# Side-chain substitutions in a minibinder against CheW

A tryptophan on one of the target's strands marked the middle of this site, with a methionine and prolines on one side and a second nonpolar patch on the other. The target was CheW from Synechococcus elongatus, and the binder was a helical chain of 78 residues. All structures and outcomes here were computed, and no affinity was measured.

Target sequence: MADPISTEPQSQGDPYLAFQVSKGEIFAFAATSVREVILQPADSITPMPNVAKQVLGMFNLRGRVIWVGDLAQLLGLPSQFRSDRPEVPLLAIEHGNVLMAVMIDQLGGMVWLNRQELQPISGPAKLQTFCRGERPATETGRAIRVLDPTVILNPQHWSL

Starting binder: MKKEKKKEKRKLKREKKIVELLKQFLKDPTDSEWNLFMLKPFMHGSPEFRKIKKKNKEVRELKEEIDKLFEKLEKKKK

A model of the two together, with the target as the first chain:
């Protein structure tokens, strides 16, 4: 018989979706900011003229036309985008009334993080601008840098 | 040359996709303010958009609707 007395859930923070943007570094969004994970052919993204380099184009997500951005380029990391890729992973990120897709390199999985335990992020100004903080590397796990969706979804960072 | 013909074909295909995306955008202009802001450089003064508009009557009509939305957005900024 299972012990029902000690079934109180361990509340160790909130869920975050972790992923790689480029090789070497792990980033995350709070799960509540990620509307869905999408795997699409690169040629389903239509490049638009006269847009910033980090803007890959637009695509139709079930009747809703949204922008697609290259998160690696936004963060100052090497981009792996090629128009001939058979599939690219996208995260549909939502905050307020804004919905945008961002391309990542590889989905990692769900992690549970306590916002109070995030450490200040050091490094290039771009990472400090776009990140809320980091969970430091451990002996068995890599550092996780938590992105701020309110900053990521500011159109200033995607404009010429 | 063969290279130039491929470029022109790819460009035409992309232009058709742009027109279809604009039609779909106007069917459901949710997040219009943000999407219009991001469209502004393409629509406003872009040689490529002027070329598409010249070729396509539907795009000219869509432009008028989009211009109304841009005017609304500019009013909000004041």
């Amino acid at each position: 018989m299972a012990d029902p007395i000690s079934t109180e859930p361990q509340s160790q923070g909130d869920p975050y979706l972790a992923f790689q943007v480029s090789k070497g570094e792990i980033f995350a969004f709070a799960a509540t900011s990620v509307r869905e994970v999408i795997l699409q052919p690169a040629d389903s993204i239509t490049p638009m003229p006269n847009v910033a380099k980090q803007v890959l184009g637009m695509f139709n997500l079930r009747g809703r036309v949204i922008w697609v951005g290259d998160l690696a380029q936004l963060l100052g990391l090497p981009s792996q985008f090629r128009s001939d890729r058979p599939e690219v992973p996208l995260l549909a990120i939502e905050h307020g009334n804004v919905l945008m897709a961002v391309m990542i390199d590889q989905l990692g999985g769900m992690v549970w993080l306590n916002r109070q335990e995030l450490q200040p992020i050091s490094g290039p100004a771009k990472l400090q601008t776009f990140c809320r903080g980091e969970r430091p590397a451990t002996e068995t796990g890599r550092a996780i840098r938590v992105l701020d969706p309110t900053v990521i979804l500011n159109p200033q960072h995607w404009s010429l | 040359m063969k290279k130039e013909k491929k470029k022109e074909k790819r460009k035409l295909k992309r232009e058709k996709k742009i027109v279809e995306l604009l039609k779909q955008f106007l069917k459901d202009p949710t997040d219009s303010e943000w999407n219009l802001f991001m469209l502004k450089p393409f629509m406003h003064g872009s040689p490529e958009f002027r070329k598409i508009k010249k070729k396509n009557k539907e795009v000219r009509e869509l432009k008028e609707e989009i211009d109304k939305l841009f005017e609304k957005l500019e009013k909000k900024k004041k």

The binder's first helix lay along the target's Thr46 to Pro49 loop and neighboring strands, while its second covered target Trp67, Pro155 and Trp158. Each step was compared with the baseline, the best design up to that point.

## Step 1: lysine in place of Glu4

Binder Glu4, early in the first helix, had no steady target contact. Predicted binding was unchanged, and the baseline stayed. Lysine made no lasting contact either, so the reversed charge was probably too remote to matter.

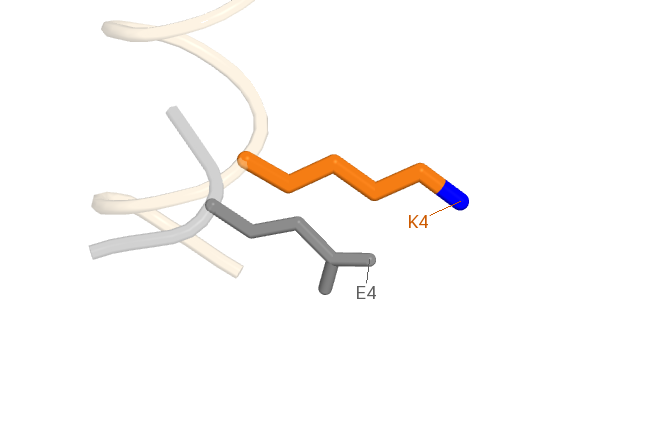
Lysine in place of Glu4, with no target residue near enough to draw; close-ups show old side chains in gray, new ones in orange and target residues in blue. The close-ups each come from a single predicted structure, whose polar contacts are dashed; the description keeps to bonds found in a majority of the models.

## Step 2: leucine in place of Asp67

The binder's Asp67 sat in the fourth helix, with no stable hold on the target. Computed binding went down, and leucine was dropped. It also stayed off the target. Elsewhere, binder Leu22 and Gln24 gained contacts and binder Glu48 left target Pro49, shifts that did not clearly explain the result.

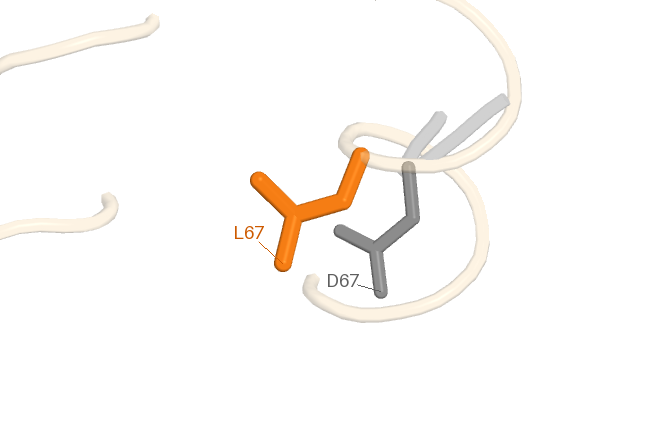
Leucine in place of Asp67, with no target residue within drawing range.

## Step 3: asparagine in place of Ile18

From the first helix, binder Ile18 rested on target Met48 and Pro49. Predicted affinity was far lower with asparagine, which was discarded. The complex could no longer be modelled with confidence. A polar amide probably made a poor partner for this nonpolar surface.

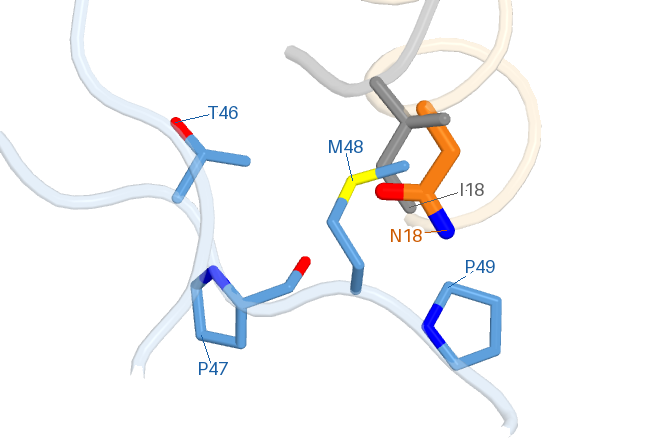
Asparagine in place of Ile18, beside target Met48 and Pro49.

## Step 4: isoleucine in place of Phe37

Binder Phe37, in the second helix, lay against target Pro155. The substitution was predicted to be harmless, though it did not displace the baseline. Isoleucine met the same proline, suggesting that this contact needed no aromatic ring.

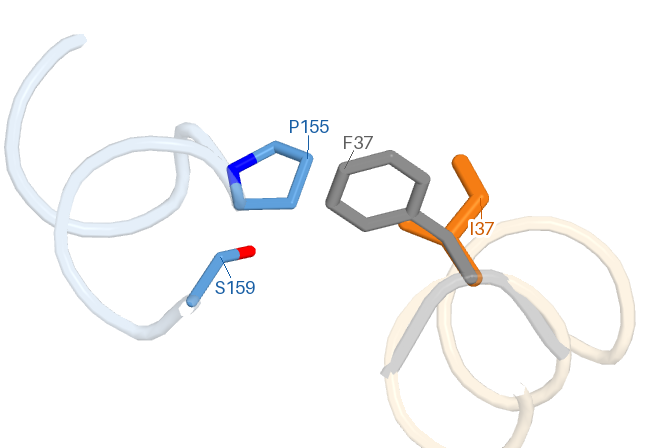
Isoleucine in place of Phe37, near target Pro155 and Ser159.

## Step 5: valine in place of Met38

Binder Met38 reached from the second helix to target Trp67 and Trp158. Valine reduced predicted binding and was not kept. It still touched both tryptophans, but its short, branched side chain probably filled the space less well.

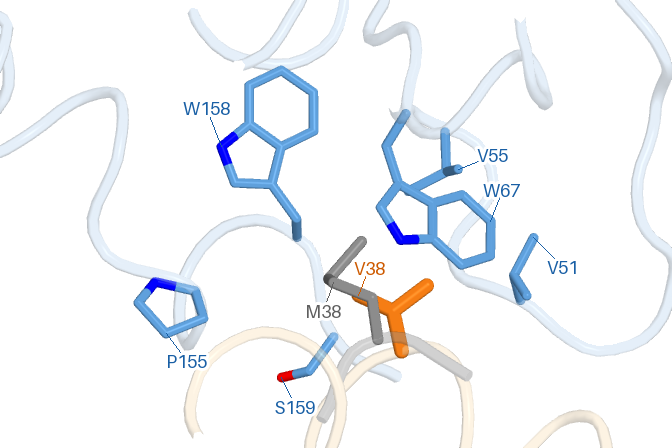
Valine in place of Met38, with target Trp67 and Trp158.

## Step 6: tyrosine in place of Leu21, isoleucine in place of Phe37

Binder Leu21, in the first helix, covered target Thr46, Met58, Phe59 and Val65, while Phe37 met target Pro155. Together the substitutions left predicted affinity about the same, and the baseline stood. Both preserved the old contacts, and tyrosine added a hydrogen bond to Thr46 without evident benefit.

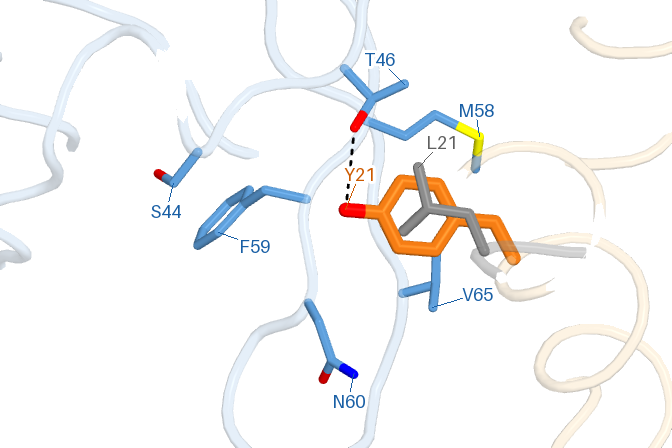
Tyrosine in place of Leu21, among target Thr46, Met58, Phe59 and Val65.

## Step 7: alanine in place of Gln24, isoleucine in place of Phe37

Binder Gln24, in the first helix, only grazed target Asn60, Gly63 and Val65; Phe37 leaned on target Pro155. Computed binding went up, and the pair entered the baseline.

The new residues kept the same neighbors. Binder Leu21 gained target Asn60 and binder Asn35 hydrogen-bonded to target Trp67, while binder Arg14 lost its packing against target Pro47. Since Ile37 alone had been neutral, alanine was the likelier contributor, perhaps by stabilizing the helix or letting it settle closer, but it was never tested alone.

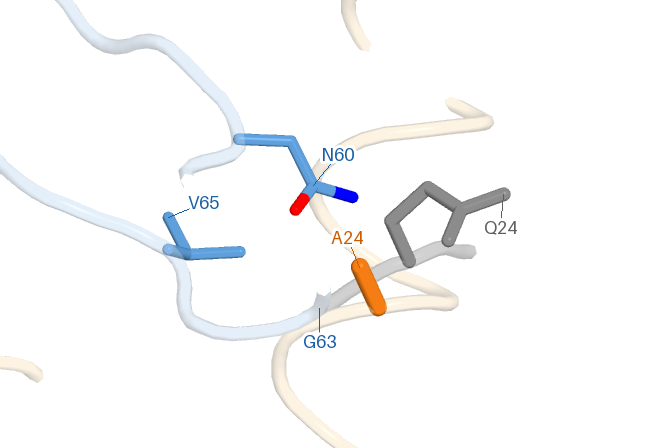
Alanine in place of Gln24, facing target Asn60, Gly63 and Val65.

## Step 8: methionine in place of Arg14, proline in place of Leu21

Binder Arg14 hydrogen-bonded to the backbone of target Pro47 and touched Pro49, while Leu21 covered target Thr46, Met58 to Asn60, and Val65. The pair was predicted to be very harmful and was rejected. No reliable bound arrangement emerged. Methionine cannot donate arginine's side-chain hydrogen bonds, and proline disrupts helices, so either could have been responsible.

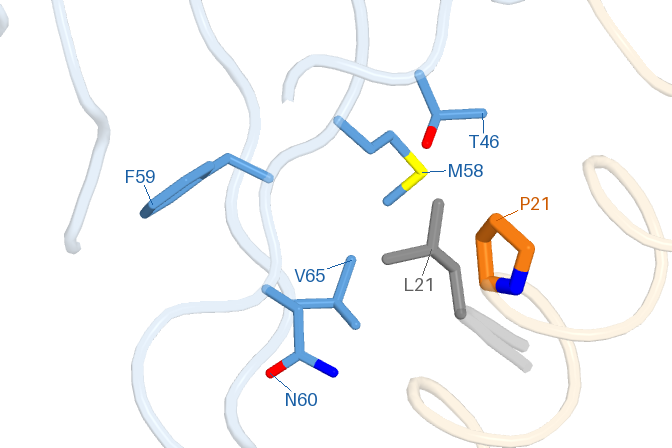
Proline in place of Leu21, near target Thr46, Met58 and Val65.

## Step 9: glutamine in place of Met38

In this baseline, binder Met38 contacted target Val55, Trp67 and Trp158. Predicted binding was sharply reduced, so methionine stayed. Glutamine held Trp67 and hydrogen-bonded to target Ser159, but lost Val55 and Trp158. The new bond apparently could not repay the loss of nonpolar packing.

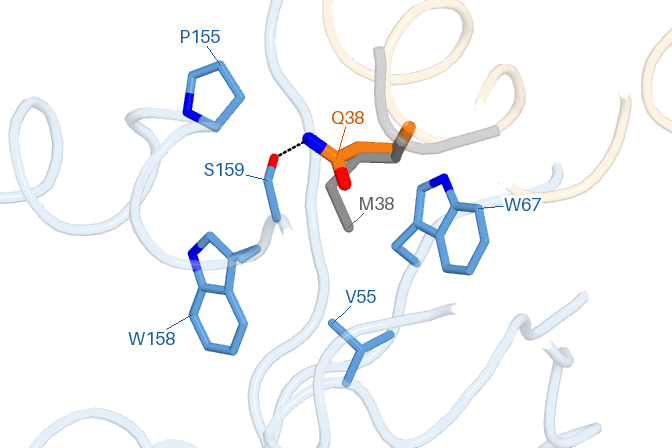
Glutamine in place of Met38, with target Trp67, Trp158 and Ser159.

## Step 10: valine in place of Phe42

Binder Phe42, in the second helix, pressed against target Met48 and Pro49. Predicted affinity was higher with valine, which was carried forward. It retained both partners, while binder Arg14 shifted its packing from target Pro49 to Pro47 and binder Asn35 lost its hydrogen bond. The ring may have been bulkier than this spot comfortably allowed.

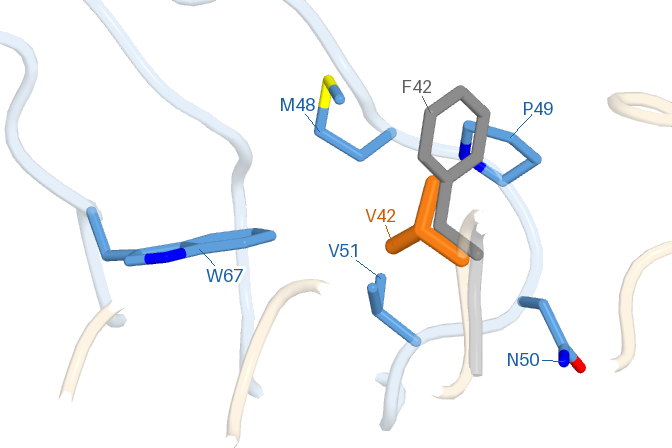
Valine in place of Phe42, against target Met48 and Pro49.

## Step 11: methionine in place of Trp34, phenylalanine in place of Leu39

Both positions lay in the second helix. Binder Trp34 touched target Trp67, Val98, Met100 and Pro155 and hydrogen-bonded to the Leu153 backbone; Leu39 touched target Trp67. Computed binding went down steeply, and neither substitution was kept.

Met34 stayed in the patch but lost Trp67 and the hydrogen bond, while Phe39 added target Met58. A poorer fit at 34 or crowding at 39 was plausible, and the two could not be separated.

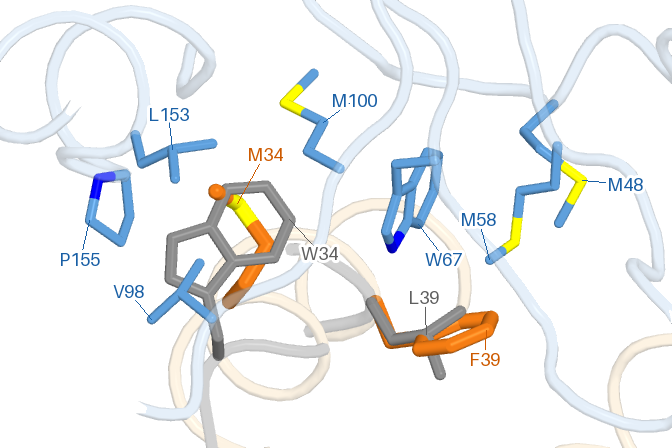
Methionine in place of Trp34 and phenylalanine in place of Leu39, with target Met58, Trp67, Met100 and Leu153.

## Step 12: valine in place of Phe49

The binder's Phe49, in the third helix, merely brushed the target's Pro49. Valine was expected to hurt greatly and was set aside. Its own contact was similarly faint, but binder Arg14, Lys17 and Leu21 all lost interactions. The ring may have supported the binder's fold and so positioned the first helix.

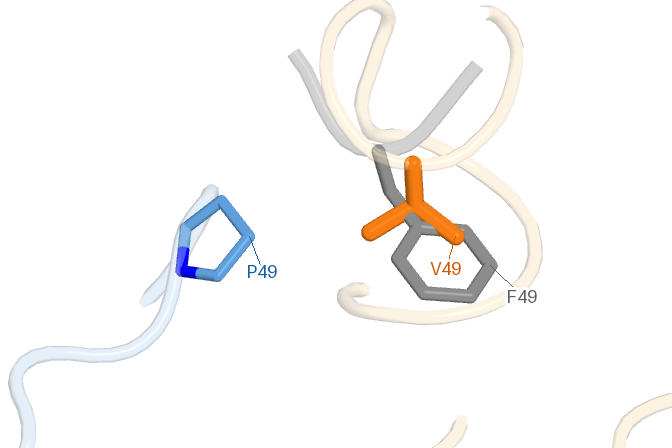
Valine in place of binder Phe49, near target Pro49.

## Step 13: asparagine in place of Asp31

Binder Asp31, in the loop before the second helix, had begun with a salt bridge to target Arg64, but now only skimmed Arg64, Asn97 and Leu99. Predicted binding was improved, and asparagine joined the baseline. It formed no persistent target contact, leaving the gain unexplained by the contacts.

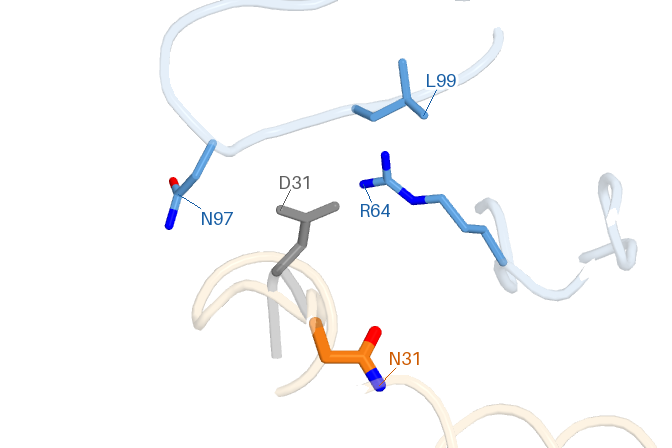
Asparagine in place of Asp31, near target Arg64, Asn97 and Leu99.

## Step 14: tyrosine in place of Leu21

Binder Leu21 still spanned target Thr46, Met58 to Asn60, and Val65. Tyrosine was predicted to be harmful here, so leucine remained. It again hydrogen-bonded to Thr46 but missed Asn60, and binder Lys17 lost its bond to the backbone of target Asp43. The ring tolerated in step 6 perhaps fitted less easily once the interface had shifted.

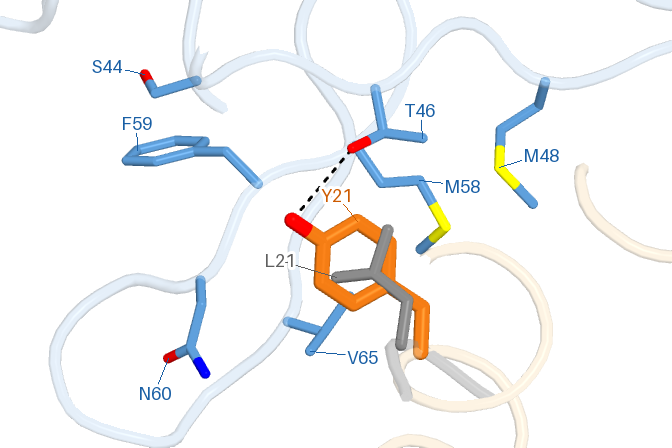
Tyrosine in place of Leu21, with target Thr46, Met58, Asn60 and Val65.

## Step 15: alanine in place of Val42

Binder Val42 sat on target Met48 and Pro49. With alanine, predicted affinity was much lower, and valine was retained. Only the Pro49 contact survived. Although shrinking phenylalanine had been favorable, a lone methyl group was apparently too short to reach Met48.

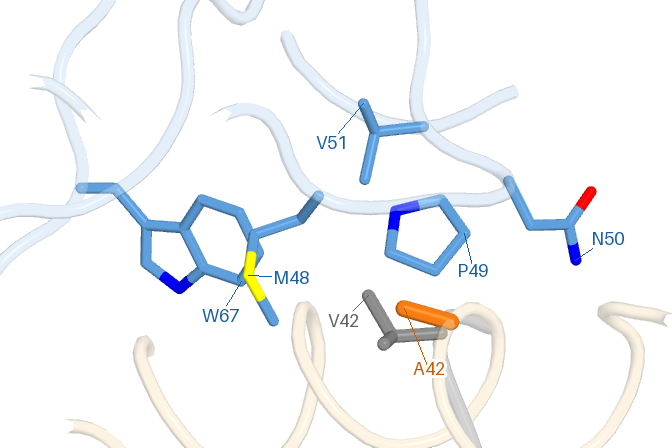
Alanine in place of Val42, beside target Met48 and Pro49.

## Step 16: phenylalanine in place of Met38

Binder Met38 lay against target Trp67 and Trp158. Computed binding went far down, and the baseline held. Phenylalanine touched both, but binder Arg14, Lys17 and Leu21 lost contacts while Phe25 and Asp28 gained others. The rigid ring may have tilted the binder where flexible methionine could adapt.

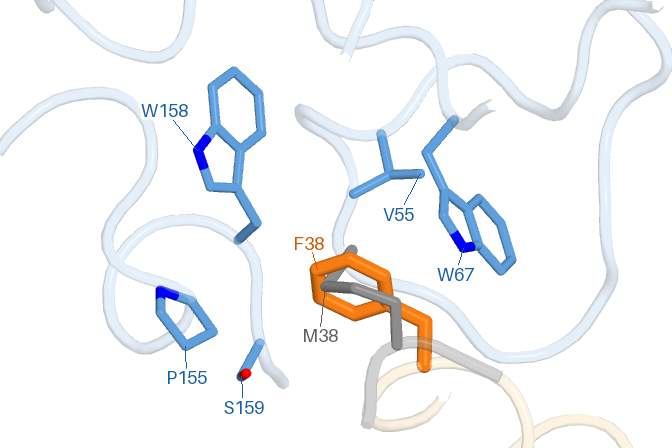
Phenylalanine in place of Met38, near target Trp67 and Trp158.

## Step 17: isoleucine in place of Val42, glycine in place of Ser46

Binder Val42 contacted target Met48 and Pro49, and Ser46, in the following loop, rested on target Asn50. Predicted binding was greatly reduced, and the pair was rejected. Isoleucine additionally reached target Val51 and Trp67, whereas glycine nearly lost Asn50. Crowding, a looser loop or both could have contributed.

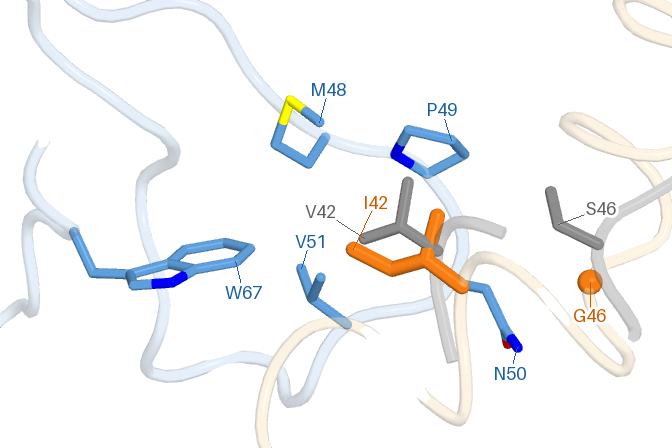
Isoleucine in place of Val42 and glycine in place of Ser46, with target Met48, Asn50, Val51 and Trp67.

## Step 18: leucine in place of Trp34

Binder Trp34 touched target Trp67, Val98, Met100, Leu153 and Pro155, with a hydrogen bond to the Leu153 backbone. Predicted binding was essentially unchanged, and tryptophan stayed. Leucine gave up Trp67 and that bond but kept the other partners, as binder Phe25, Ser32 and Asn35 gained contacts. Methionine had shown the same losses in step 11, so those alone probably did not explain that drop.

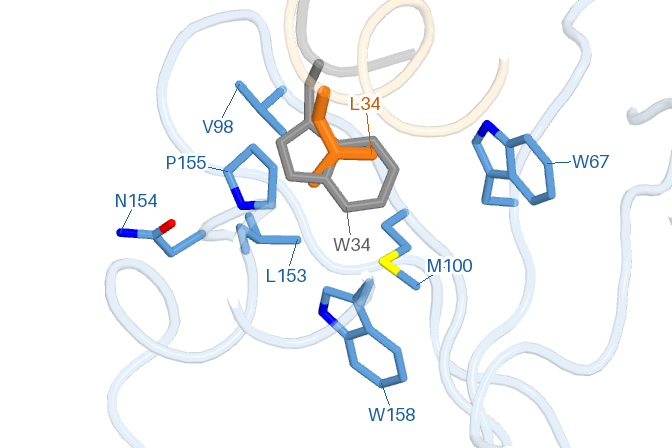
Leucine in place of Trp34, among target Val98, Met100, Leu153 and Pro155.

## The resulting design

The best design came from step 13 and carried Ala24, Asn31, Ile37 and Val42. Its predicted affinity was far higher than that of the start, and its interface was modelled with confidence.

Final binder: MKKEKKKEKRKLKREKKIVELLKAFLKDPTNSEWNLIMLKPVMHGSPEFRKIKKKNKEVRELKEEIDKLFEKLEKKKK

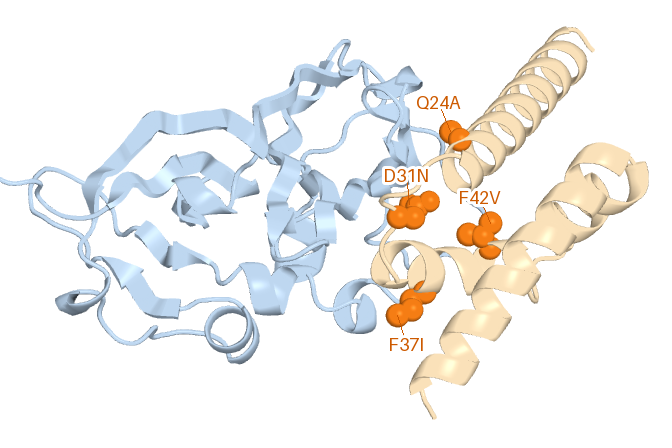
The whole final complex, with the target in pale blue, the binder in pale orange and side chains that differ from the start as orange spheres.

## What this target wants from a binder

The predictions favored nonpolar side chains of well-matched size. Against the target's tryptophans, binder position 38 did best with methionine, ahead of shorter, polar or aromatic alternatives. Target Met48 and Pro49 suited isoleucine at binder position 18 and valine at 42. Leucine was the safest choice at binder position 21 over the target's strands, and either tryptophan or leucine served at 34 against target Val98, Met100 and Pro155.

Around this core, the models favored binder Asn31, Ala24 together with Ile37, and the retention of Phe49. Binder Arg14 and Lys17 bonded to the target backbone, and Leu39 and Ser46 touched target Trp67 and Asn50, though none was tested alone. The predictions argued against amides at binder positions 18 and 38, alanine at 42 and, tentatively, proline within the first helix. They also cautioned against assuming that an added hydrogen bond would help, or that a residue away from the interface was free to change.